User: This antibody Fv covers a patch of Streptomyces arsenate reductase centred on one helix and the loop that follows it.

The target is: MEIWINPACSKCRSAVSLLDAEGADYTVRRYLEDVPSEDEIRAVLDRLGLEPWDITRTREAAAKELGLGEWARDAGARDRWITALAEHPGLIQRPIITADDGTAVVARTEEAVRDALSR

The starting binder is: VH: EVQLVESGGGLVQPGGSLRLSCAASGYILDDDLINWVRQAPGKGLEWVGMILPEFSYTRYNQKFKDRFTISVDKSKNTLYLQMNSLRAEDTAVYYCARDLGEVFSLAFAYWGQGTLVTVSS VL: DIQMTQSPSSLSASVGDRVTITCRASKTIKSRLAWYQQKPGKAPKLLIYSASSLQSGVPSRFSGSGSGTDFTLTISSLQPEDFATYYCQQTKKVPLTFGQGTKVEIK

The two are predicted to dock like this:
């Protein structure tokens, strides 16, 4: 199990707290310091079963500066979104847990963290 | 500065009930686990249970099953321990304690001063 | 549940002595172990977390070692303020459990 976290994020701290209380073994990726490549972002999107715009924090200043609200959300724009996430990792929604079975979840609720633990 | 202050201890008869409070200041009861730990006079430390306030997630030492309930009032930044069906062996100093908030860190860096509960006829 | 057994239950030592306290877990806890100091009438004070990491503000004469099931707290040169009861705690799995304590007394 791997978790992508920002330690300043309360949802990340809550997810880690719940994993600890359940005695889980996991590795930590501080994705703002150890920035994921475009290929790593593609891999995590496949594990999530989601598109890049589904995991983009569109209220962030970087999202507004890039004009992400005006970007198409289709196959033709997908690579552009992935490049934006790689160049601006603060746009990535967090935390993301990759479960032991290789699937992933955006773990912002107790239910989502517990679901990841059951996989 | 993080501070935890327990209150509500006192003398209670066997079979009685008591609610302890733990007022937190210097941080918000939200995304870190907070715990109740007790110590009988002249004895060691015993973990009672924990809550993660963000999720209202609780875990208990099974020894206290159905007698003790942990809750939080976020508007008052206060943790509670409701103790029911009290027994003489529940006589102890009760502490609230918070972990470091780090990964893999259920080590308690912050403790209150404790509140004494005495269960006696 | 994971039982924690401390040894010895008590010891007598002089200022300047090297003191060693051991803690054994009934199951592997990897490095998820904490050490506390407690003086009479006071709450416990965290000394060591994650088996060997020194908590902020704790003197460097305190050190922790071990992994798996066997752990050691060492005080390299005992000071007058170190006479207290010491507890280990496993942080791996609920219910969180403590050793029974080791009382360090003046000789």

Expert: The structures and outcomes here are computed, so they are plausible but untested. Numbering runs sequentially along each chain. Binder residues are labelled heavy or light, and all others are the target's. Each candidate is built on the best design so far, the template.

User: I'm considering heavy L106F. Does it bind better or worse than the template?

Expert: Far worse, by prediction. Heavy Leu106, in CDR-H3, rests against Asp20. With phenylalanine the model finds no reliable pose, perhaps because a rigid ring fits poorly there.

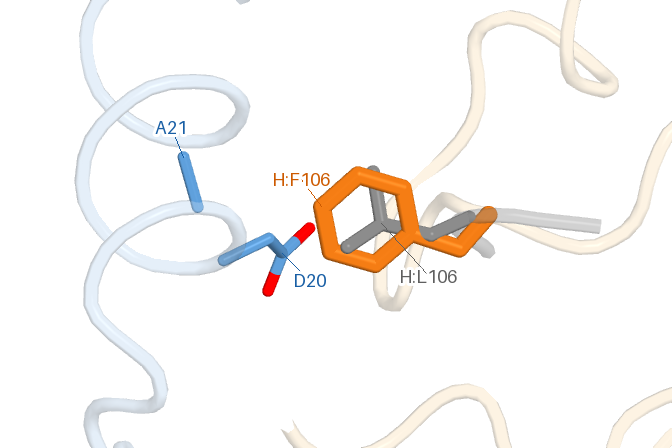
Heavy L106F near Asp20 and Ala21, with the old side chain gray, the new orange and the target's residues blue. Only one of the repeated predictions is pictured each time, with dashes for its possible hydrogen bonds; the text follows the consensus of the predictions, so the two can differ.

User: Would heavy Y57D be a step backward?

Expert: Yes, a large predicted one. Heavy Tyr57, in CDR-H2, lies against Leu18, Ala21, Glu22 and Glu110 and hydrogen-bonds to Glu22. Aspartate gives no dependable pose, plausibly because it trades the ring for a negative charge near acidic residues.

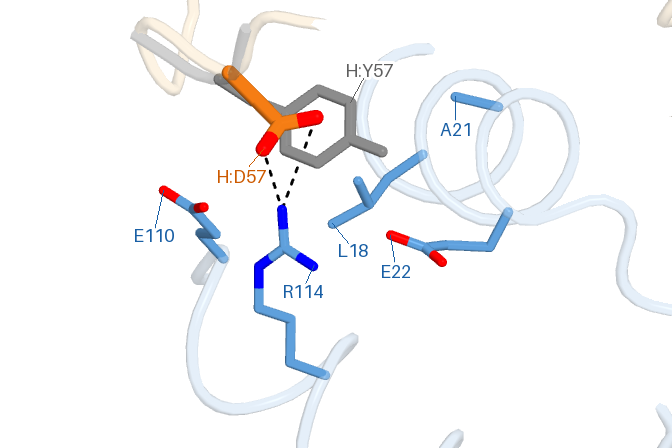
Heavy Y57D among Leu18, Ala21, Glu22 and Glu110.

User: Can I order heavy L33F and E54D with light K30Y without losing binding?

Expert: No, predicted binding drops sharply. In the template, heavy Leu33 touches Ser17, heavy Glu54 pairs with Lys11, and light Lys30 pairs with Asp25. The candidate's placement is uncertain, and no single swap can be blamed.

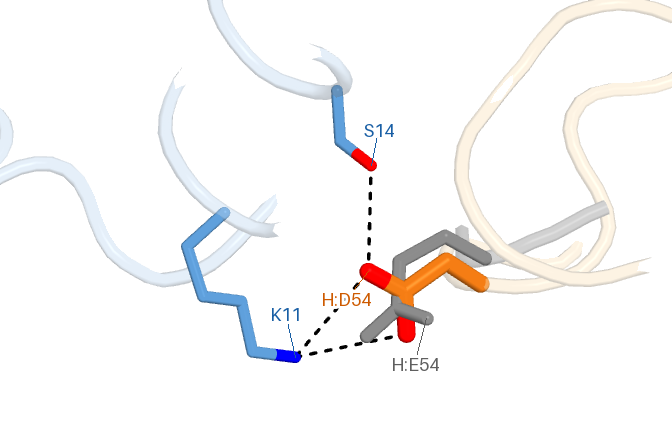
Heavy E54D beside Lys11 and Ser14.

User: Is heavy L33F with F55I better or worse?

Expert: Far worse in the model, with no trustworthy pose. Heavy Phe55 spans two helices, touching Ser14, Leu18, Thr109 and Glu110. Isoleucine may cover them poorly, though heavy 33 changes too.

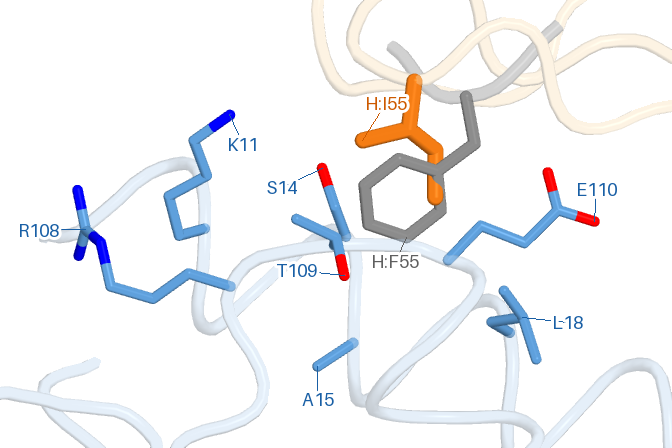
Heavy F55I near Ser14, Leu18, Thr109 and Glu110.

User: Would heavy D32S with L52Y set the binder back?

Expert: Yes, predicted binding worsens greatly. Heavy Asp32 only grazes Arg13 and Ser17, while heavy Leu52 sits against Ser14 and Ser17. No convincing pose emerges, so crowding by tyrosine is only a guess.

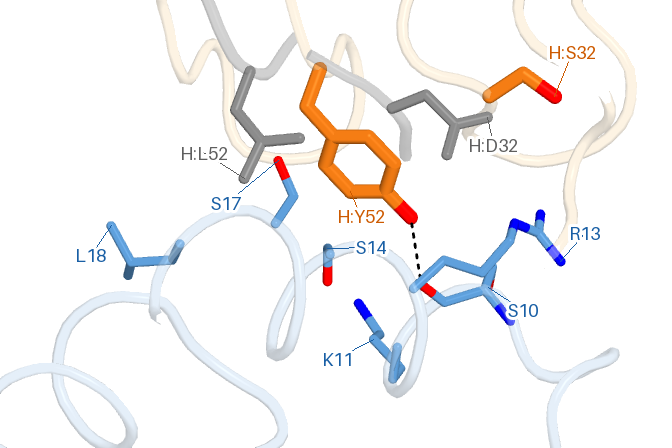
Heavy L52Y and D32S near Arg13, Ser14 and Ser17.

User: Is heavy L33P with light V94N safe to order?

Expert: No, expect a steep loss. Heavy Leu33 meets Ser17, and light Val94 brushes Ala21. The pose becomes unreliable, possibly because proline distorts CDR-H1.

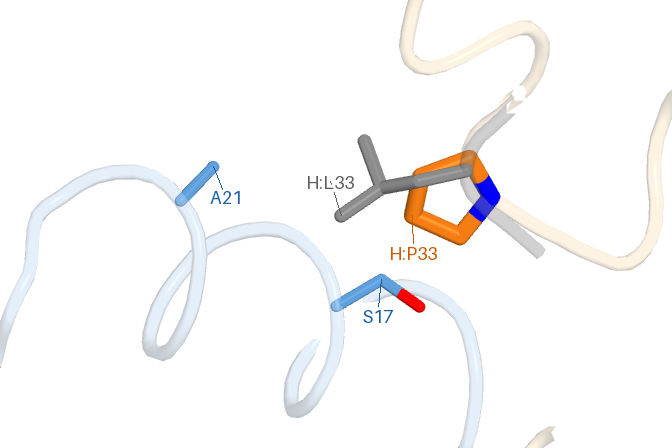
Heavy L33P, laid onto the template's pose, beside Ser17 and Ala21.

User: Does light R32E bind better or worse?

Expert: Worse, by prediction. Light Arg32, in CDR-L1, forms a salt bridge with Asp25 and a hydrogen bond to Ala24's backbone. Glutamate keeps neither, and Asp25 probably repels it. CDR-H3 contacts also shift, with heavy Val103 leaving Tyr26 and Val28.

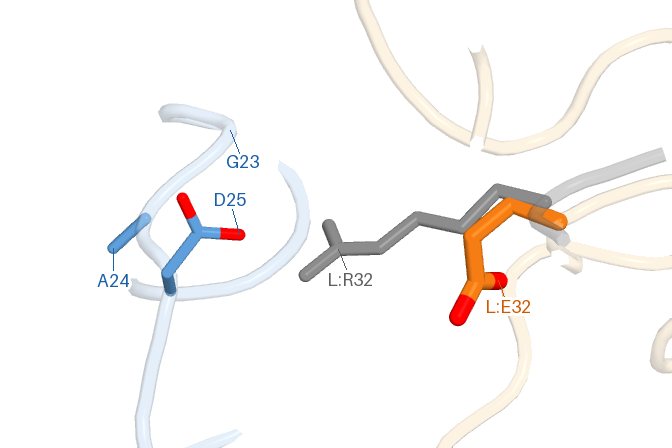
Light R32E near Gly23, Ala24 and Asp25.

User: Would heavy E54D and L106M with light V94I be a step backward?

Expert: No, in the model it is more like standing still, so the template stays. Heavy Asp54 keeps the Lys11 salt bridge and hydrogen-bonds to Ser14. Heavy Met106 adds Ala21 to its Asp20 contact, and light Ile94 still just brushes Ala21. Light Arg32 loses its Asp25 salt bridge, which may offset the gains.

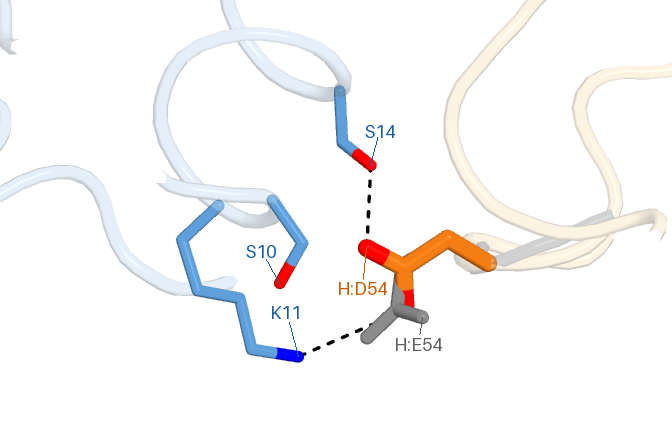
Heavy E54D beside Ser10, Lys11 and Ser14.

User: Can I order heavy D32F, L52F and Y57D without worry?

Expert: No, predicted binding falls steeply, with no settled pose. Rings replace heavy Asp32 and Leu52 beside Ser17, and heavy Tyr57 gives way to aspartate, which alone already causes a large loss.

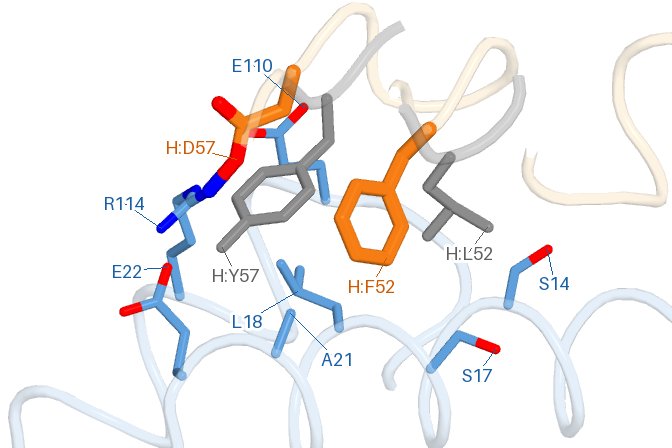
Heavy Y57D and L52F near Ser14, Ser17, Leu18 and Glu22.

User: Is heavy F104G better or worse than the template?

Expert: Better; predicted binding improves, and it becomes the template. Heavy Phe104 leans on Tyr26 and makes a backbone hydrogen bond with Asp20. Glycine gives up the ring but keeps that bond, while heavy Glu54 gains Ser10 and heavy Phe55 gains Arg108. A few other contacts lapse, so removing bulk may let the binder reseat.

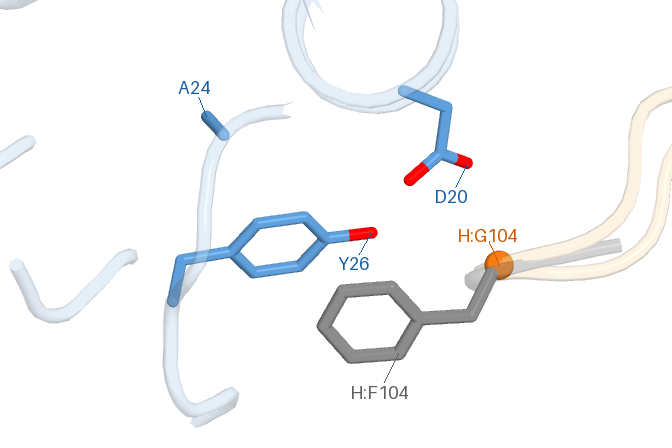
Heavy F104G near Asp20, Ala24 and Tyr26.

User: Would heavy S56A, Y57F and R59N be a step backward?

Expert: Yes, modelled binding worsens. Heavy Phe57 keeps most of the tyrosine's packing but cannot hydrogen-bond to Glu22, and heavy Asn59 lacks arginine's salt bridge to it. Heavy 56 loses only a faint touch on Glu110, so leaving Glu22 unpaired is the likelier cost.

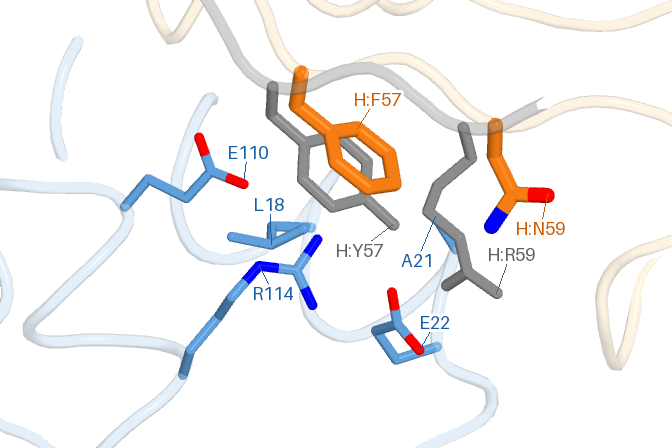
Heavy Y57F and R59N near Leu18, Ala21 and Glu22.

User: Can I order heavy L33T without losing binding?

Expert: No, a large drop is predicted. Threonine hardly reaches Ser17, where heavy Leu33 packs, and heavy Glu54 loses its hydrogen bonds to Ser10 and Ser14. Leucine's longer nonpolar side chain may help seat the helix.

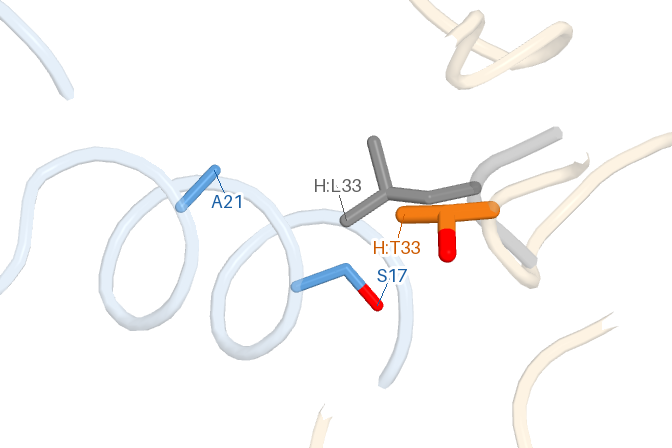
Heavy L33T beside Ser17 and Ala21.

User: Does heavy D30N with D32E bind better or worse?

Expert: Better, by prediction, so both swaps join the template. In CDR-H1, heavy Asn30 skims Ser10 and Ser14 just as aspartate does. Heavy Glu32 just reaches Arg13, where aspartate has no lasting contact. Such faint contacts don't explain the gain.

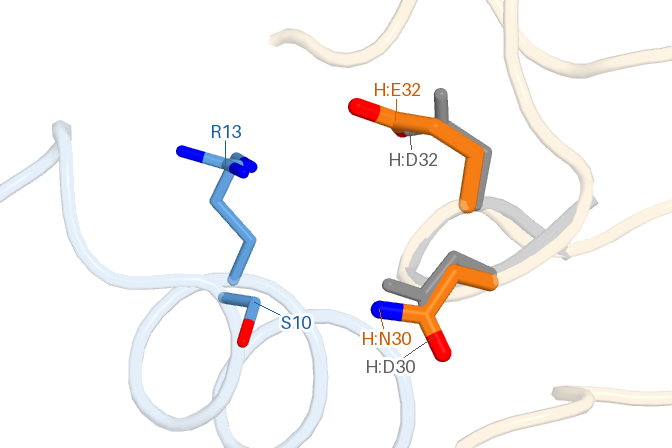
Heavy D30N and D32E near Ser10 and Arg13.

User: Would heavy L33F with S105T set it back?

Expert: Yes, predicted binding weakens. Heavy Phe33 keeps Ser17 and adds Ala21, but heavy Tyr57 loses packing on Ala21, Glu22 and Arg114, suggesting that the new ring displaces it. Heavy 105 grazes Asp20 either way.

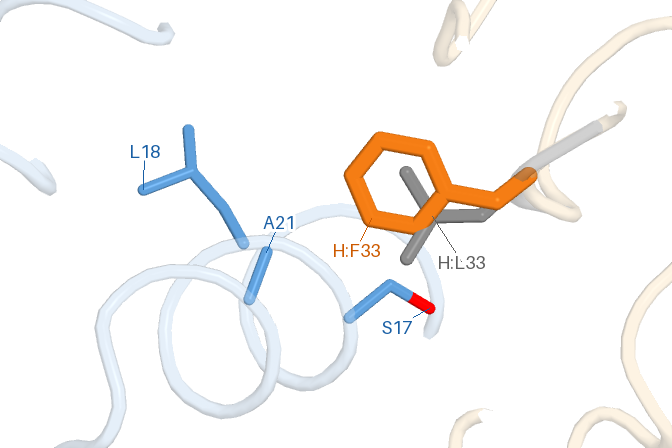
Heavy L33F beside Ser17, Leu18 and Ala21.

User: Is heavy L33F and S105T with light I29V safe to order?

Expert: No, expect weaker binding. Light 29 has no stable target contact as either residue. Heavy Phe33 again reaches Ala21, while heavy Tyr57 loses packing on Glu22 and light Val94 leaves Ala21.

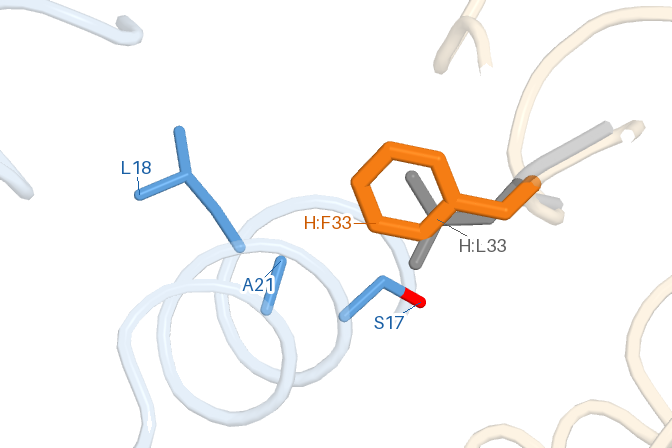
Heavy L33F near Ser17, Leu18 and Ala21.

User: Is heavy L33F, S56G and V103P better or worse?

Expert: Worse in the model. Heavy Pro103 keeps valine's Val16 contact but loses Tyr26, and heavy Gly56 no longer brushes Glu110. Heavy Phe33 again touches Ala21 as heavy Tyr57 loses packing. That recurrence points to the phenylalanine, though it never appears alone.

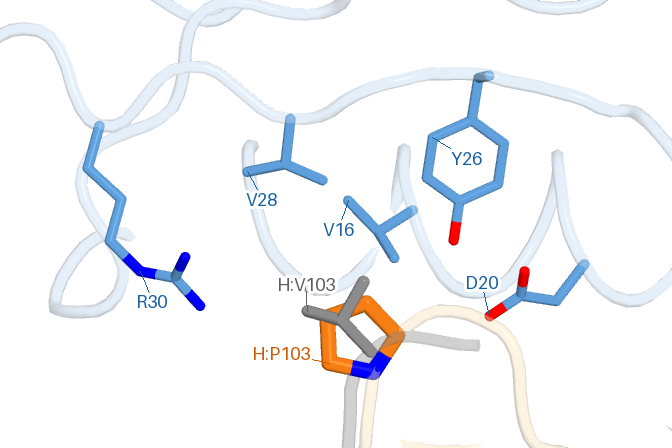
Heavy V103P near Val16, Tyr26 and Val28.

User: Would heavy E54D and V103P with light K93Y be a step backward?

Expert: No, a predicted step forward, and all three are kept. Heavy Asp54 holds Lys11 and Ser14 but releases Ser10, which heavy Asn30 and Asp31 now hydrogen-bond. Heavy Pro103 adds Val28 to valine's Val16 and Tyr26 contacts, a nonpolar patch that suits its ring. Light Tyr93 drops lysine's faint contacts with Asp20 through Gly23. No one swap can take the credit.

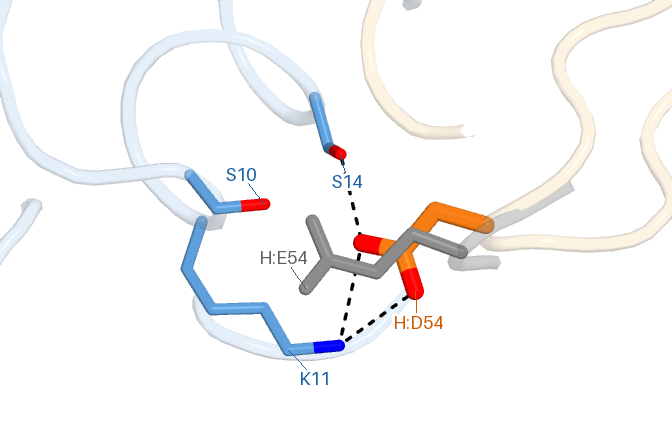
Heavy E54D next to Ser10, Lys11 and Ser14.

User: Which design is best overall?

Expert: That one, carrying heavy D30N, D32E, E54D, V103P and F104G with light K93Y. It is predicted to bind far better than the start, in a confident pose.

Its sequence is: VH: EVQLVESGGGLVQPGGSLRLSCAASGYILNDELINWVRQAPGKGLEWVGMILPDFSYTRYNQKFKDRFTISVDKSKNTLYLQMNSLRAEDTAVYYCARDLGEPGSLAFAYWGQGTLVTVSS VL: DIQMTQSPSSLSASVGDRVTITCRASKTIKSRLAWYQQKPGKAPKLLIYSASSLQSGVPSRFSGSGSGTDFTLTISSLQPEDFATYYCQQTKYVPLTFGQGTKVEIK

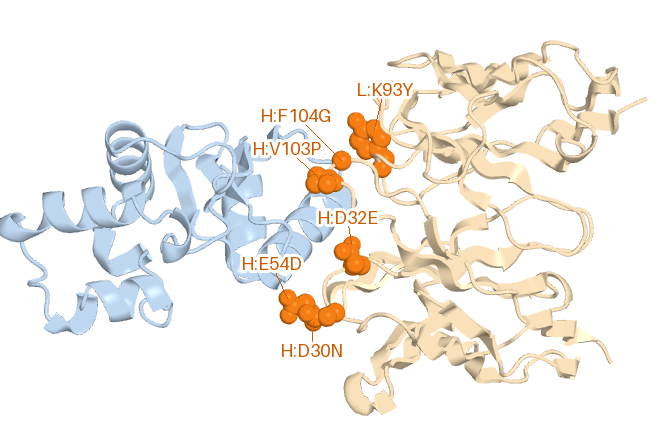
The final complex, with the target pale blue, the binder pale orange and changed side chains as orange spheres.

User: What does this target want from a binder?

Expert: The predictions favor complementary charges around a snugly packed helix. Acids at heavy 31 and 32 pair with Arg13, and one at heavy 54 with Lys11. Heavy Arg59 and the hydroxyl of heavy Tyr57 hold Glu22, while light Lys30 and Lys92 meet Asp25 and light Arg32 bonds to the target's backbone.

For packing, they favor leucines at heavy 33, 52 and 106, and aromatics at heavy 55 and 57 over Leu18 and the neighboring helix. Compact heavy Pro103 and Gly104 suit the area around Tyr26, where a backbone bond to Asp20 appears to matter more than a ring.

They disfavor acids at heavy 57 or light 32, threonine at heavy 33 and phenylalanine at heavy 106. Rings at heavy 33 or 52 and an unpaired Glu22 also look costly, though that evidence comes only from combined swaps.